Side-chain swaps in a minibinder against a DUF982 domain-containing protein

The binder covers a patch of its target, a DUF982 domain-containing protein, where two helical stretches present mostly nonpolar side chains beside a loop of glycines and arginines. Every structure and binding outcome described here comes from computation, and none has been measured.

Target sequence: MDRLQFFSPVRVSLGSGHPVQEIDSVAEATVFLRNWPVGRRGPVYLCAVNCCAAAMNGQMSAEEVRKSFSSFARITGLLRDRAQSPISRDAYGGALPNRPASESQ

Starting binder, 80 residues long: SLRTVFYQVDENGNAREISREEVIELAREDEYPGLSEEEVLEEARRRAREEFGMDFSEEQTLQMLAQRAPNVQFEEVPEN

Folding the sequences together gives this model.
């Protein structure tokens, strides 16, 4: 338990006022995805689920899963790795959101 | 033979069906400023190919755009 740890965590939040969660393994990503609303399970969600399953079968590395899960988190607006808030993109045009909330749970 | 129906869900769980154009507009305001409706779909499909190596269908592209909006849900329904 194991070789399925991520090299570094993916930091996610369900929105303003929700705590940042650190997802740092395939198992944790799988649990997160299992709890994702059925009506929001699109093609990027499916890619992440398939990567988790492949890693559990020894057919994909934990780091490949991390990349897929990070893409899922970014597309769905959950990623807090370097993001601060949606308005940052408007203020700087093209600048990436680059400040994590310095907050924890 | 499947089509996607999109809904906007309020805080009480009440769902209102929304059009594909409404889904595109939500994405335009958020991640694709300055693009026409057709350009949003083209750009979203291009980004999906670059990031996932996959050529999403138009329906899959719309579903991806909807995934960004937490108050939007969707389902695939049979088409007769």
């Amino acid at each position: 338990m194991d070789r399925l740890q991520f090299f570094s965590p993916v930091r996610v939040s369900l929105g303003s006022g929700h705590p940042v969660q650190e997802i740092d393994s395939v198992a944790e990503a799988t649990v997160f995805l299992r709890n994702w609303p059925v009506g929001r399970r699109g093609p990027v969600y499916l890619c992440a689920v398939n990567c988790c399953a492949a890693a559990m079968n020894g057919q994909m590395s934990a780091e490949e899963v991390r990349k897929s899960f990070s893409s899922f988190a970014r597309i769905t607006g959950l990623l807090r790795d370097r993001a601060q808030s949606p308005i940052s993109r408007d203020a700087y045009g093209g600048a990436l959101p680059n400040r994590p909330a310095s907050e924890s749970q | 033979s499947l089509r996607t129906v999109f809904y906007q869900v309020d805080e009480n769980g009440n769902a209102r069906e929304i059009s594909r154009e409404e889904v595109i507009e939500l994405a335009r305001e958020d991640e694709y400023p300055g693009l026409s409706e057709e350009e949003v779909l083209e750009e979203a499909r291009r980004r999906a190919r670059e990031e996932f190596g996959m050529d999403f269908s138009e329906e899959q592209t719309l579903q991806m755009l909807a995934q960004r909006a937490p108050n939007v849900q969707f389902e695939e329904v049979p088409e007769n």

At the start, the binder's second and third helices lie against target Pro43, Val44, Ser71, Arg74 and Ile75, while its third strand meets the target loop from Gly39 to Gly42. Each variant makes swaps in the running best, initially this starting binder. Residues belong to the binder unless marked as the target's.

1. Problem: What happens with leucine in place of Phe52 in the second helix and asparagine in place of Gln63 in the third? Solution: The variant is expected to be a far weaker binder and is dropped. Phe52 rests against target Val44 and Ser71, and Gln63 against target Pro43. Both replacements are smaller and may not reach these partners, but the variant has no reliable placement in which to check.

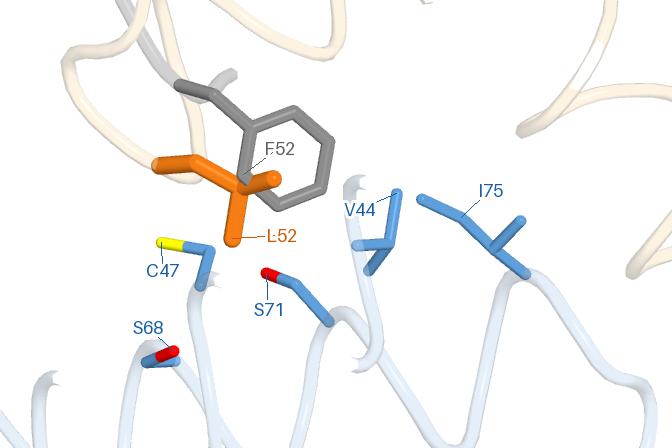
Leucine (orange) in place of Phe52 (gray), with target Val44, Cys47, Ser68, Ser71 and Ile75 in blue. Dashes in these pictures mark polar contacts in a single prediction; a bond that most other predictions lack is treated as absent in the text.

2. Problem: What about leucine in place of Arg68 in the third helix, with aspartate in place of Phe74 in the third strand? Solution: These swaps are predicted to destabilize the complex greatly, leaving its arrangement uncertain. Leucine cannot make Arg68's hydrogen bond to the backbone of target Arg74. Phe74 pairs its backbone with target Gly39 and lies along target Arg40, Arg41 and Gly42, a surface that a small, charged aspartate probably covers poorly.

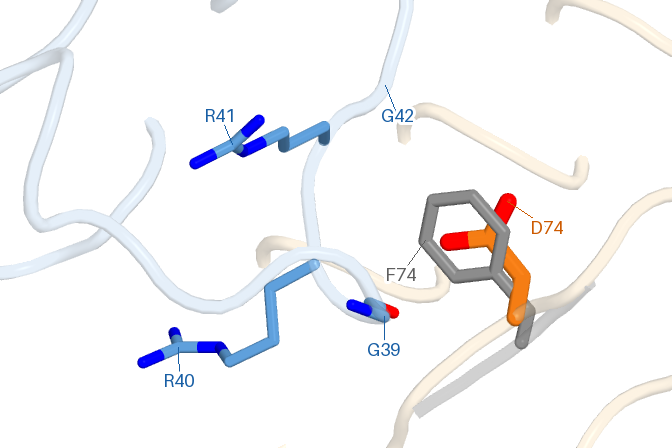
Aspartate in place of Phe74, overlaid on the earlier complex, beside target Gly39 to Gly42.

3. Problem: How does the binder fare with valine in place of loop residue Met54 and glutamine in place of Arg68? Solution: It is expected to be a stronger binder, and both swaps are carried forward. Val54 only grazes target Cys47, which Met54 leaned on, but Phe52 now reaches that cysteine. Gln68 trades the bond to target Arg74 for one to the backbone of target Ile75, and also rests against that residue. Elsewhere, Glu51 gains contact with target Ile75, and Glu31 forms a salt bridge with target Arg82. Neutral glutamine may suit this arginine-rich area, though neither swap is tested alone.

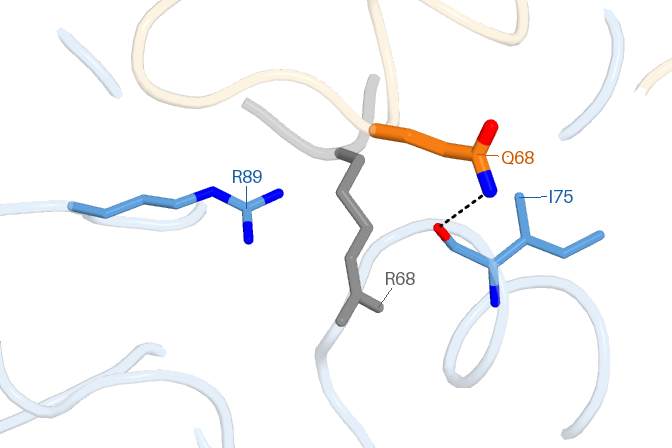
Glutamine in place of Arg68, with the earlier binder overlaid on the new complex, near target Ile75 and Arg89.

4. Problem: What follows from glutamine in place of Arg46 in the second helix and arginine in place of Gln68? Solution: The pair is predicted to destabilize the complex relative to the new running best. Position 46 has no lasting target contact either way. Arg68 returns to the backbone of target Arg74, giving up target Ile75. The binder shifts, parting Val9, Ala15 and Glu31 from target Gly94, Pro97 and Arg82, respectively. This suggests, without proving, that glutamine fits position 68 better.

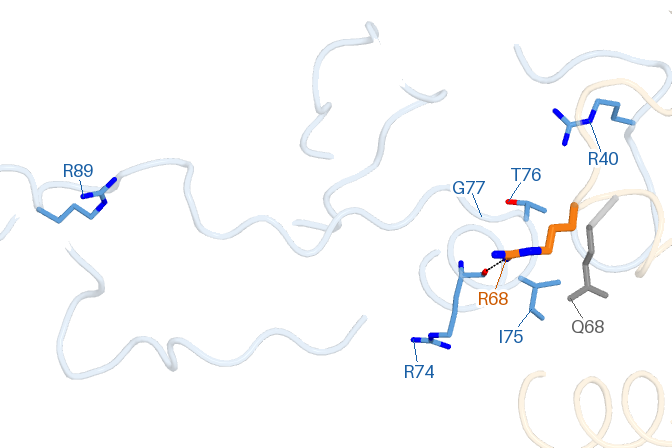
Arginine in place of Gln68, near target Arg40, Arg74, Ile75 and Arg89.

5. Problem: What comes of histidine in place of loop residue Asn12 and glutamine in place of Glu51 in the second helix? Solution: A weaker binder is expected. Neither residue at position 12 steadily touches the target. Gln51 keeps the hydrogen bond to target Ser71 but loses the salt bridge with target Arg74 and the contact with target Ile75. The binder moves, and Val9, Ala15 and Glu31 again lose their contacts. Since glutamine is close to glutamate in shape, the missing charge is a likely cause.

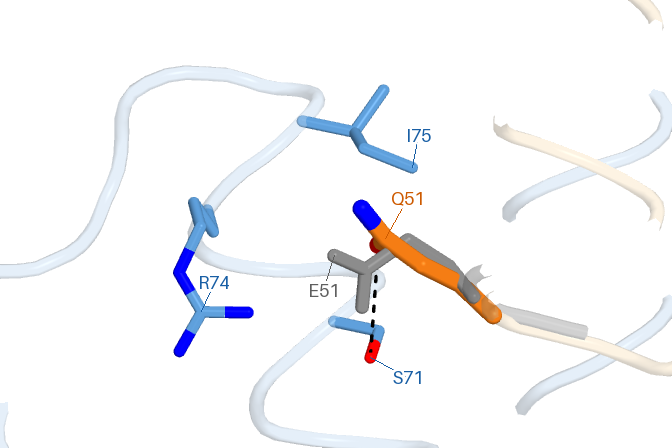
Glutamine in place of Glu51, with target Ser71, Arg74 and Ile75.

6. Problem: What is the effect of isoleucine in place of loop residue Phe56 and aspartate in place of Phe74? Solution: The swaps are predicted to destabilize the complex severely, and no dependable bound structure emerges. In the running best, Phe56 covers target Pro43, Val44 and Cys47, while Phe74 lines the target loop. Removing both rings probably strips nonpolar contact from separate parts of the site, though their shares cannot be separated.

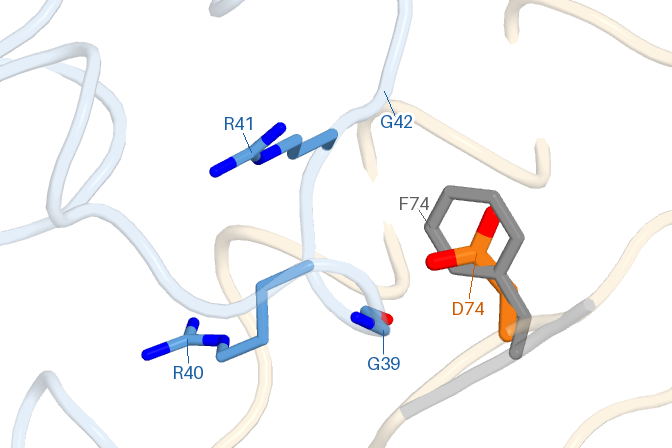
Aspartate in place of Phe74, superimposed on the earlier complex, with target Gly39 to Gly42.

7. Problem: What if arginine stands in place of both Phe52 and the third helix's Gln67? Solution: This is expected to be a much weaker binder, with no clear position on the target. Phe52 sits among target Val44, Cys47, Ser71 and Ile75, where burying a charge should be costly. Gln67 hydrogen bonds to the backbone of target Arg40 and Val44, and a longer, positive side chain may fit badly beside that loop's arginines.

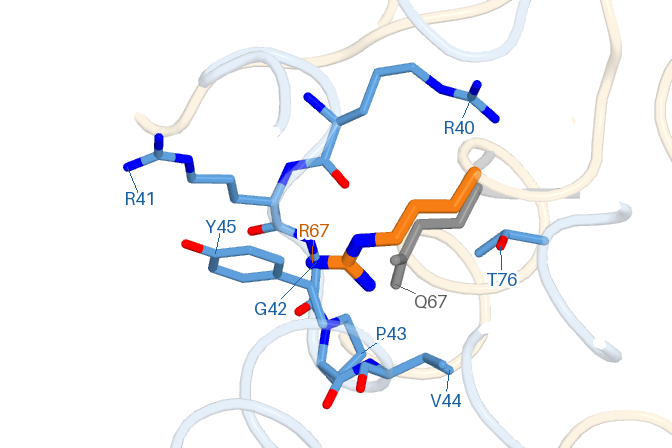
Arginine in place of Gln67, overlaid on the earlier complex, with target Arg40 to Tyr45 and Thr76.

8. Problem: How do glutamate in place of Gly13 in the second strand and arginine in place of Phe56 affect binding? Solution: They are predicted to destabilize the complex sharply, and the new contacts cannot be trusted. Gly13 merely brushes target Ala95, although replacing glycine can strain a backbone. Arginine at position 56 would bring charge to target Pro43, Val44 and Cys47, which plausibly prefer a nonpolar ring.

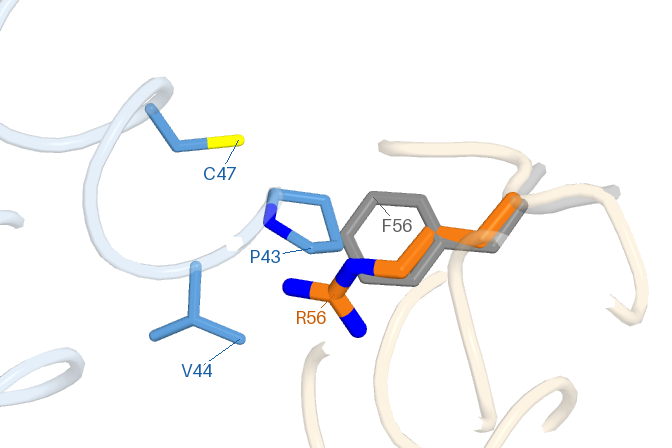
Arginine in place of Phe56, overlaid on the earlier complex, with target Pro43, Val44 and Cys47.

9. Problem: What results from tryptophan in place of Gln68 and asparagine in place of Gln73 in the third strand? Solution: A far weaker binder is expected. Trp68 keeps both the hydrogen bond and the contact with target Ile75. The shorter Asn73 still meets target Gly39 but loses Gln73's hold on target Gly94 and Leu96, including hydrogen bonds to their backbone. The binder shifts and sheds the Val9, Ala15 and Glu31 contacts. Either tryptophan's bulk or asparagine's short reach could be responsible.

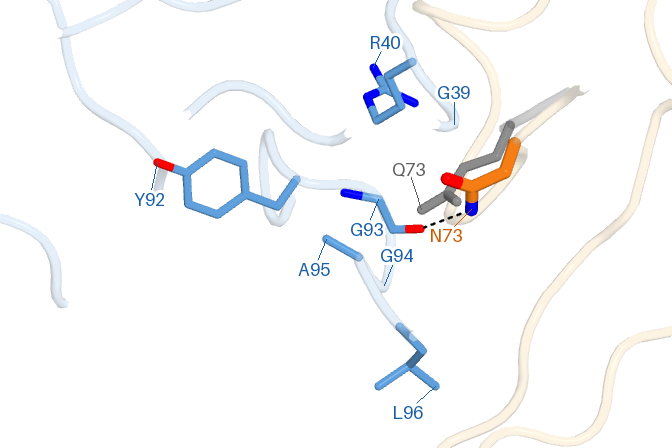
Asparagine in place of Gln73, with target Gly39, Arg40 and Tyr92 to Leu96.

10. Problem: What happens with valine in place of Glu51 and tryptophan in place of Gln67? Solution: Together they are predicted to destabilize the complex greatly, with no convincing fit to the target. Valine can neither hydrogen bond to target Ser71 nor pair with target Arg74 as Glu51 does. Tryptophan is probably too large for the spot Gln67 occupies against target Gly42 and Val44.

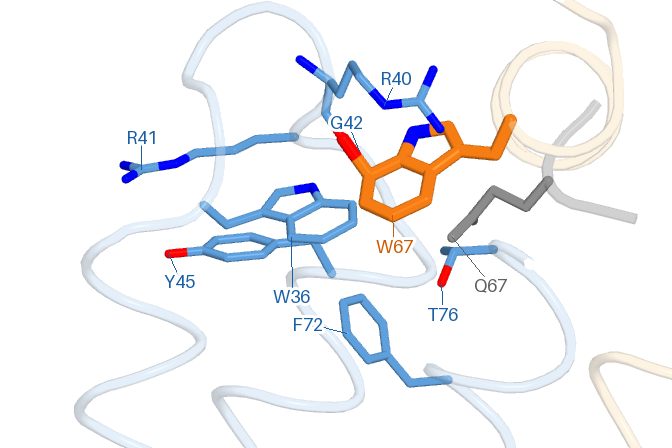
Tryptophan in place of Gln67, near target Trp36, Arg40, Gly42, Tyr45 and Phe72.

11. Problem: What about aspartate in place of Phe52, with arginine in place of Ala66 in the third helix? Solution: The variant is expected to be a much weaker binder and cannot be placed reliably. Aspartate would put a charge where the ring meets target Val44 and Ile75. Ala66 only skims target Arg40, which could repel an arginine there.

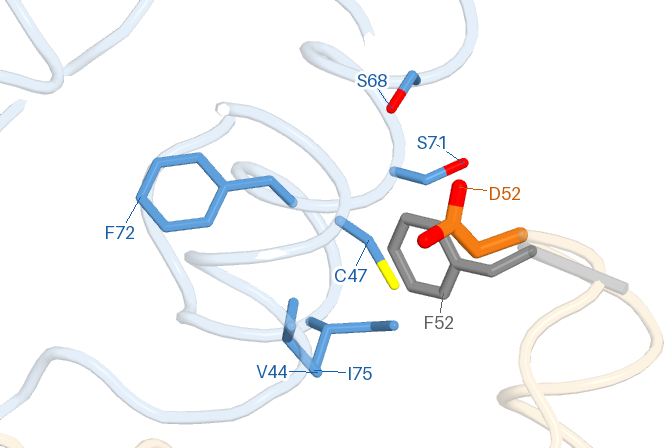
Aspartate in place of Phe52, overlaid on the earlier complex, near target Val44, Cys47, Ser71 and Ile75.

12. Problem: How does the binder respond to histidine in place of loop residue Glu31 and isoleucine in place of Phe56? Solution: It is expected to be a weaker binder. His31 loses the salt bridge with target Arg82 and only brushes target Ile75, Thr76 and Gly77. Ile56 hardly reaches target Pro43 and leaves target Val44 and Cys47. Val54 gains contact with that cysteine, but Gln63 parts from target Pro43 and Ala15 from target Pro97. Nonpolar character alone may be insufficient at position 56, though the lost charge pair may also matter.

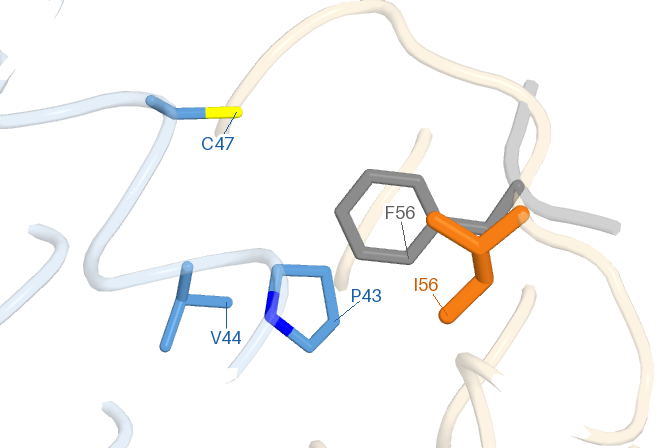
Isoleucine in place of Phe56, with target Pro43, Val44 and Cys47.

13. Problem: What follows from phenylalanine in place of Tyr7 in the first strand and tryptophan in place of Gln68? Solution: The swaps are predicted to destabilize the complex severely. Phe7 loses tyrosine's contact with target Pro97, and Trp68 touches target Ile75 without the hydrogen bond. The binder moves, again breaking the Val9, Ala15 and Glu31 contacts. Both variants with Trp68 fare badly, hinting that it is too bulky, though each carries another swap.

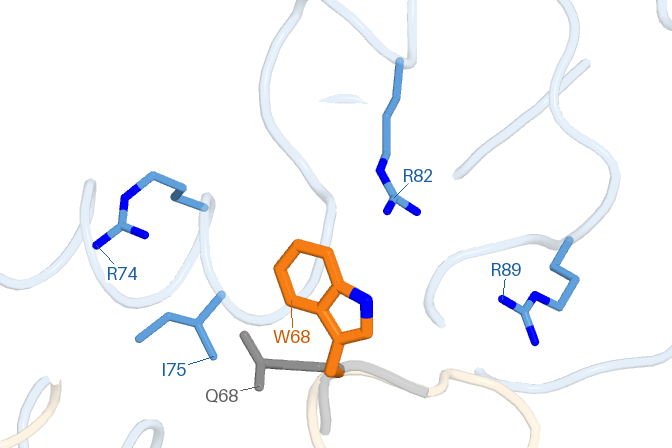
Tryptophan in place of Gln68, with target Arg74, Ile75, Arg82 and Arg89.

14. Problem: What comes of tryptophan in place of Gly13 and valine in place of Phe74? Solution: A far weaker binder is expected, and its position on the target is unresolved. Valine suits a strand and could in principle keep the backbone bond to target Gly39, but it offers the target loop less surface than a ring. Tryptophan might also crowd target Ala95 or disturb the binder's fold.

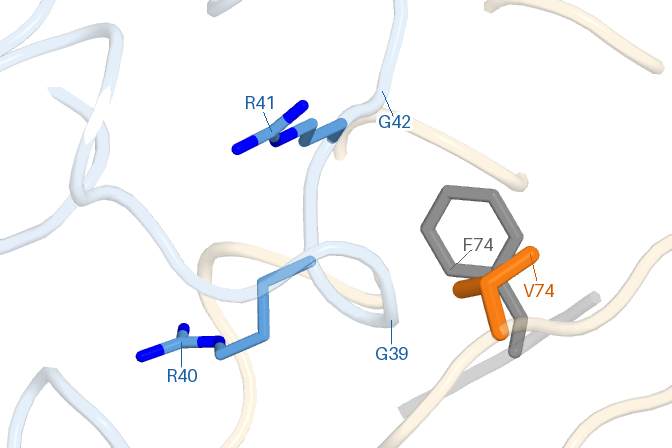
Valine in place of Phe74, overlaid on the earlier complex, with target Gly39 to Gly42.

15. Problem: What is the effect of glycine in place of loop residue Glu29 and glutamate in place of Gln67? Solution: The pair is predicted to stabilize the complex, and this variant becomes the running best. Position 29 has no lasting target contact before or after. Glu67 keeps its own backbone's bond to target Arg40, while its side chain bonds to the backbone of target Gly42, Val44 and Tyr45, where glutamine reached target Arg40 and Val44. A carboxylate suits the exposed backbone NH groups at the start of a helix, which may explain the gain. The binder shifts and loses the Val9, Ala15 and Glu31 contacts here too, so those appear dispensable.

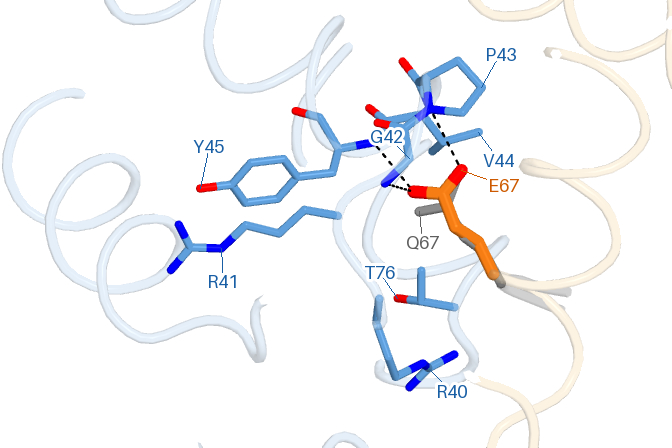
Glutamate in place of Gln67, with target Arg40 to Tyr45 and Thr76.

16. Problem: What results from lysine in place of Asn12 and asparagine in place of Gln73? Solution: Predicted stability is about unchanged, and the running best stays. Position 12 still has no steady partner, while Asn73 keeps target Gly39 and loses target Arg40. The backbones of Ala66 and Val72 gain hydrogen bonds to that arginine, perhaps offsetting a bond lost between Gln68's backbone and target Arg89. This tolerance points toward Trp68 as the trouble in variant 9, although Gln73 had different contacts then.

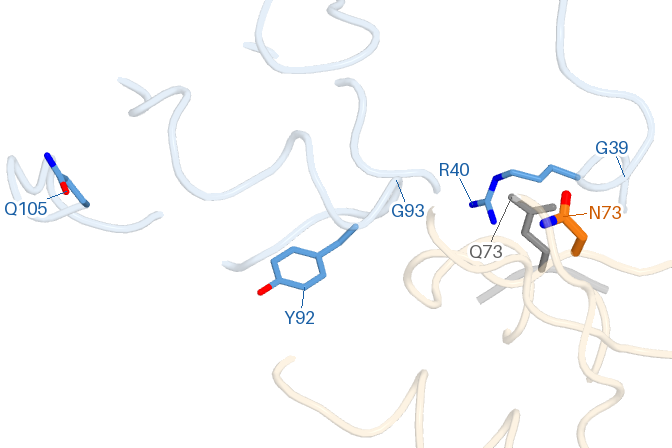
Asparagine in place of Gln73, with target Gly39, Arg40, Tyr92, Gly93 and Gln105.

The overall best is variant 15, which carries Gly29, Val54, Glu67 and Gln68 and is expected to be a far stronger binder than the start.

Final binder: SLRTVFYQVDENGNAREISREEVIELARGDEYPGLSEEEVLEEARRRAREEFGVDFSEEQTLQMLAEQAPNVQFEEVPEN

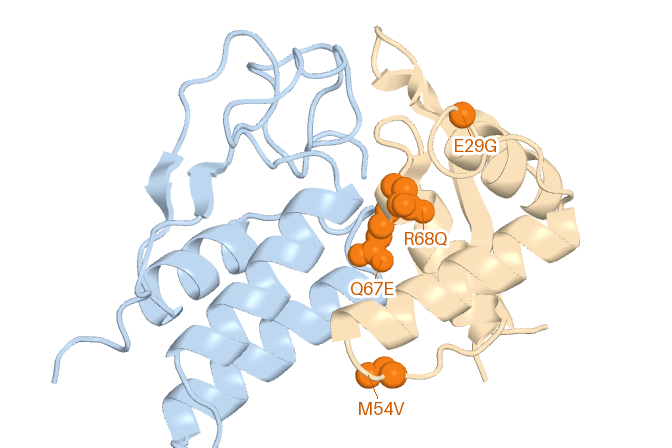
The whole final complex, with the target pale blue, the binder pale orange and side chains that differ from the start as orange spheres.

The predictions favor aromatic rings at binder positions 52 and 56, covering the nonpolar patch of target Pro43, Val44, Cys47 and Ile75 with support from Gln60, Gln63 and Met64. They also favor Phe74 along the target loop, its backbone paired with target Gly39. Around these rings, the preferred polar residues are Glu51 beside target Ser71 and Arg74, Glu67 at the start of the target helix, and a neutral, medium-sized Gln68 against target Ile75. Because the swaps come in pairs, each preference is an inference. On that basis, the predictions argue against charged or smaller replacements for the rings, removing the charge at position 51, and arginine or tryptophan at positions 67 and 68.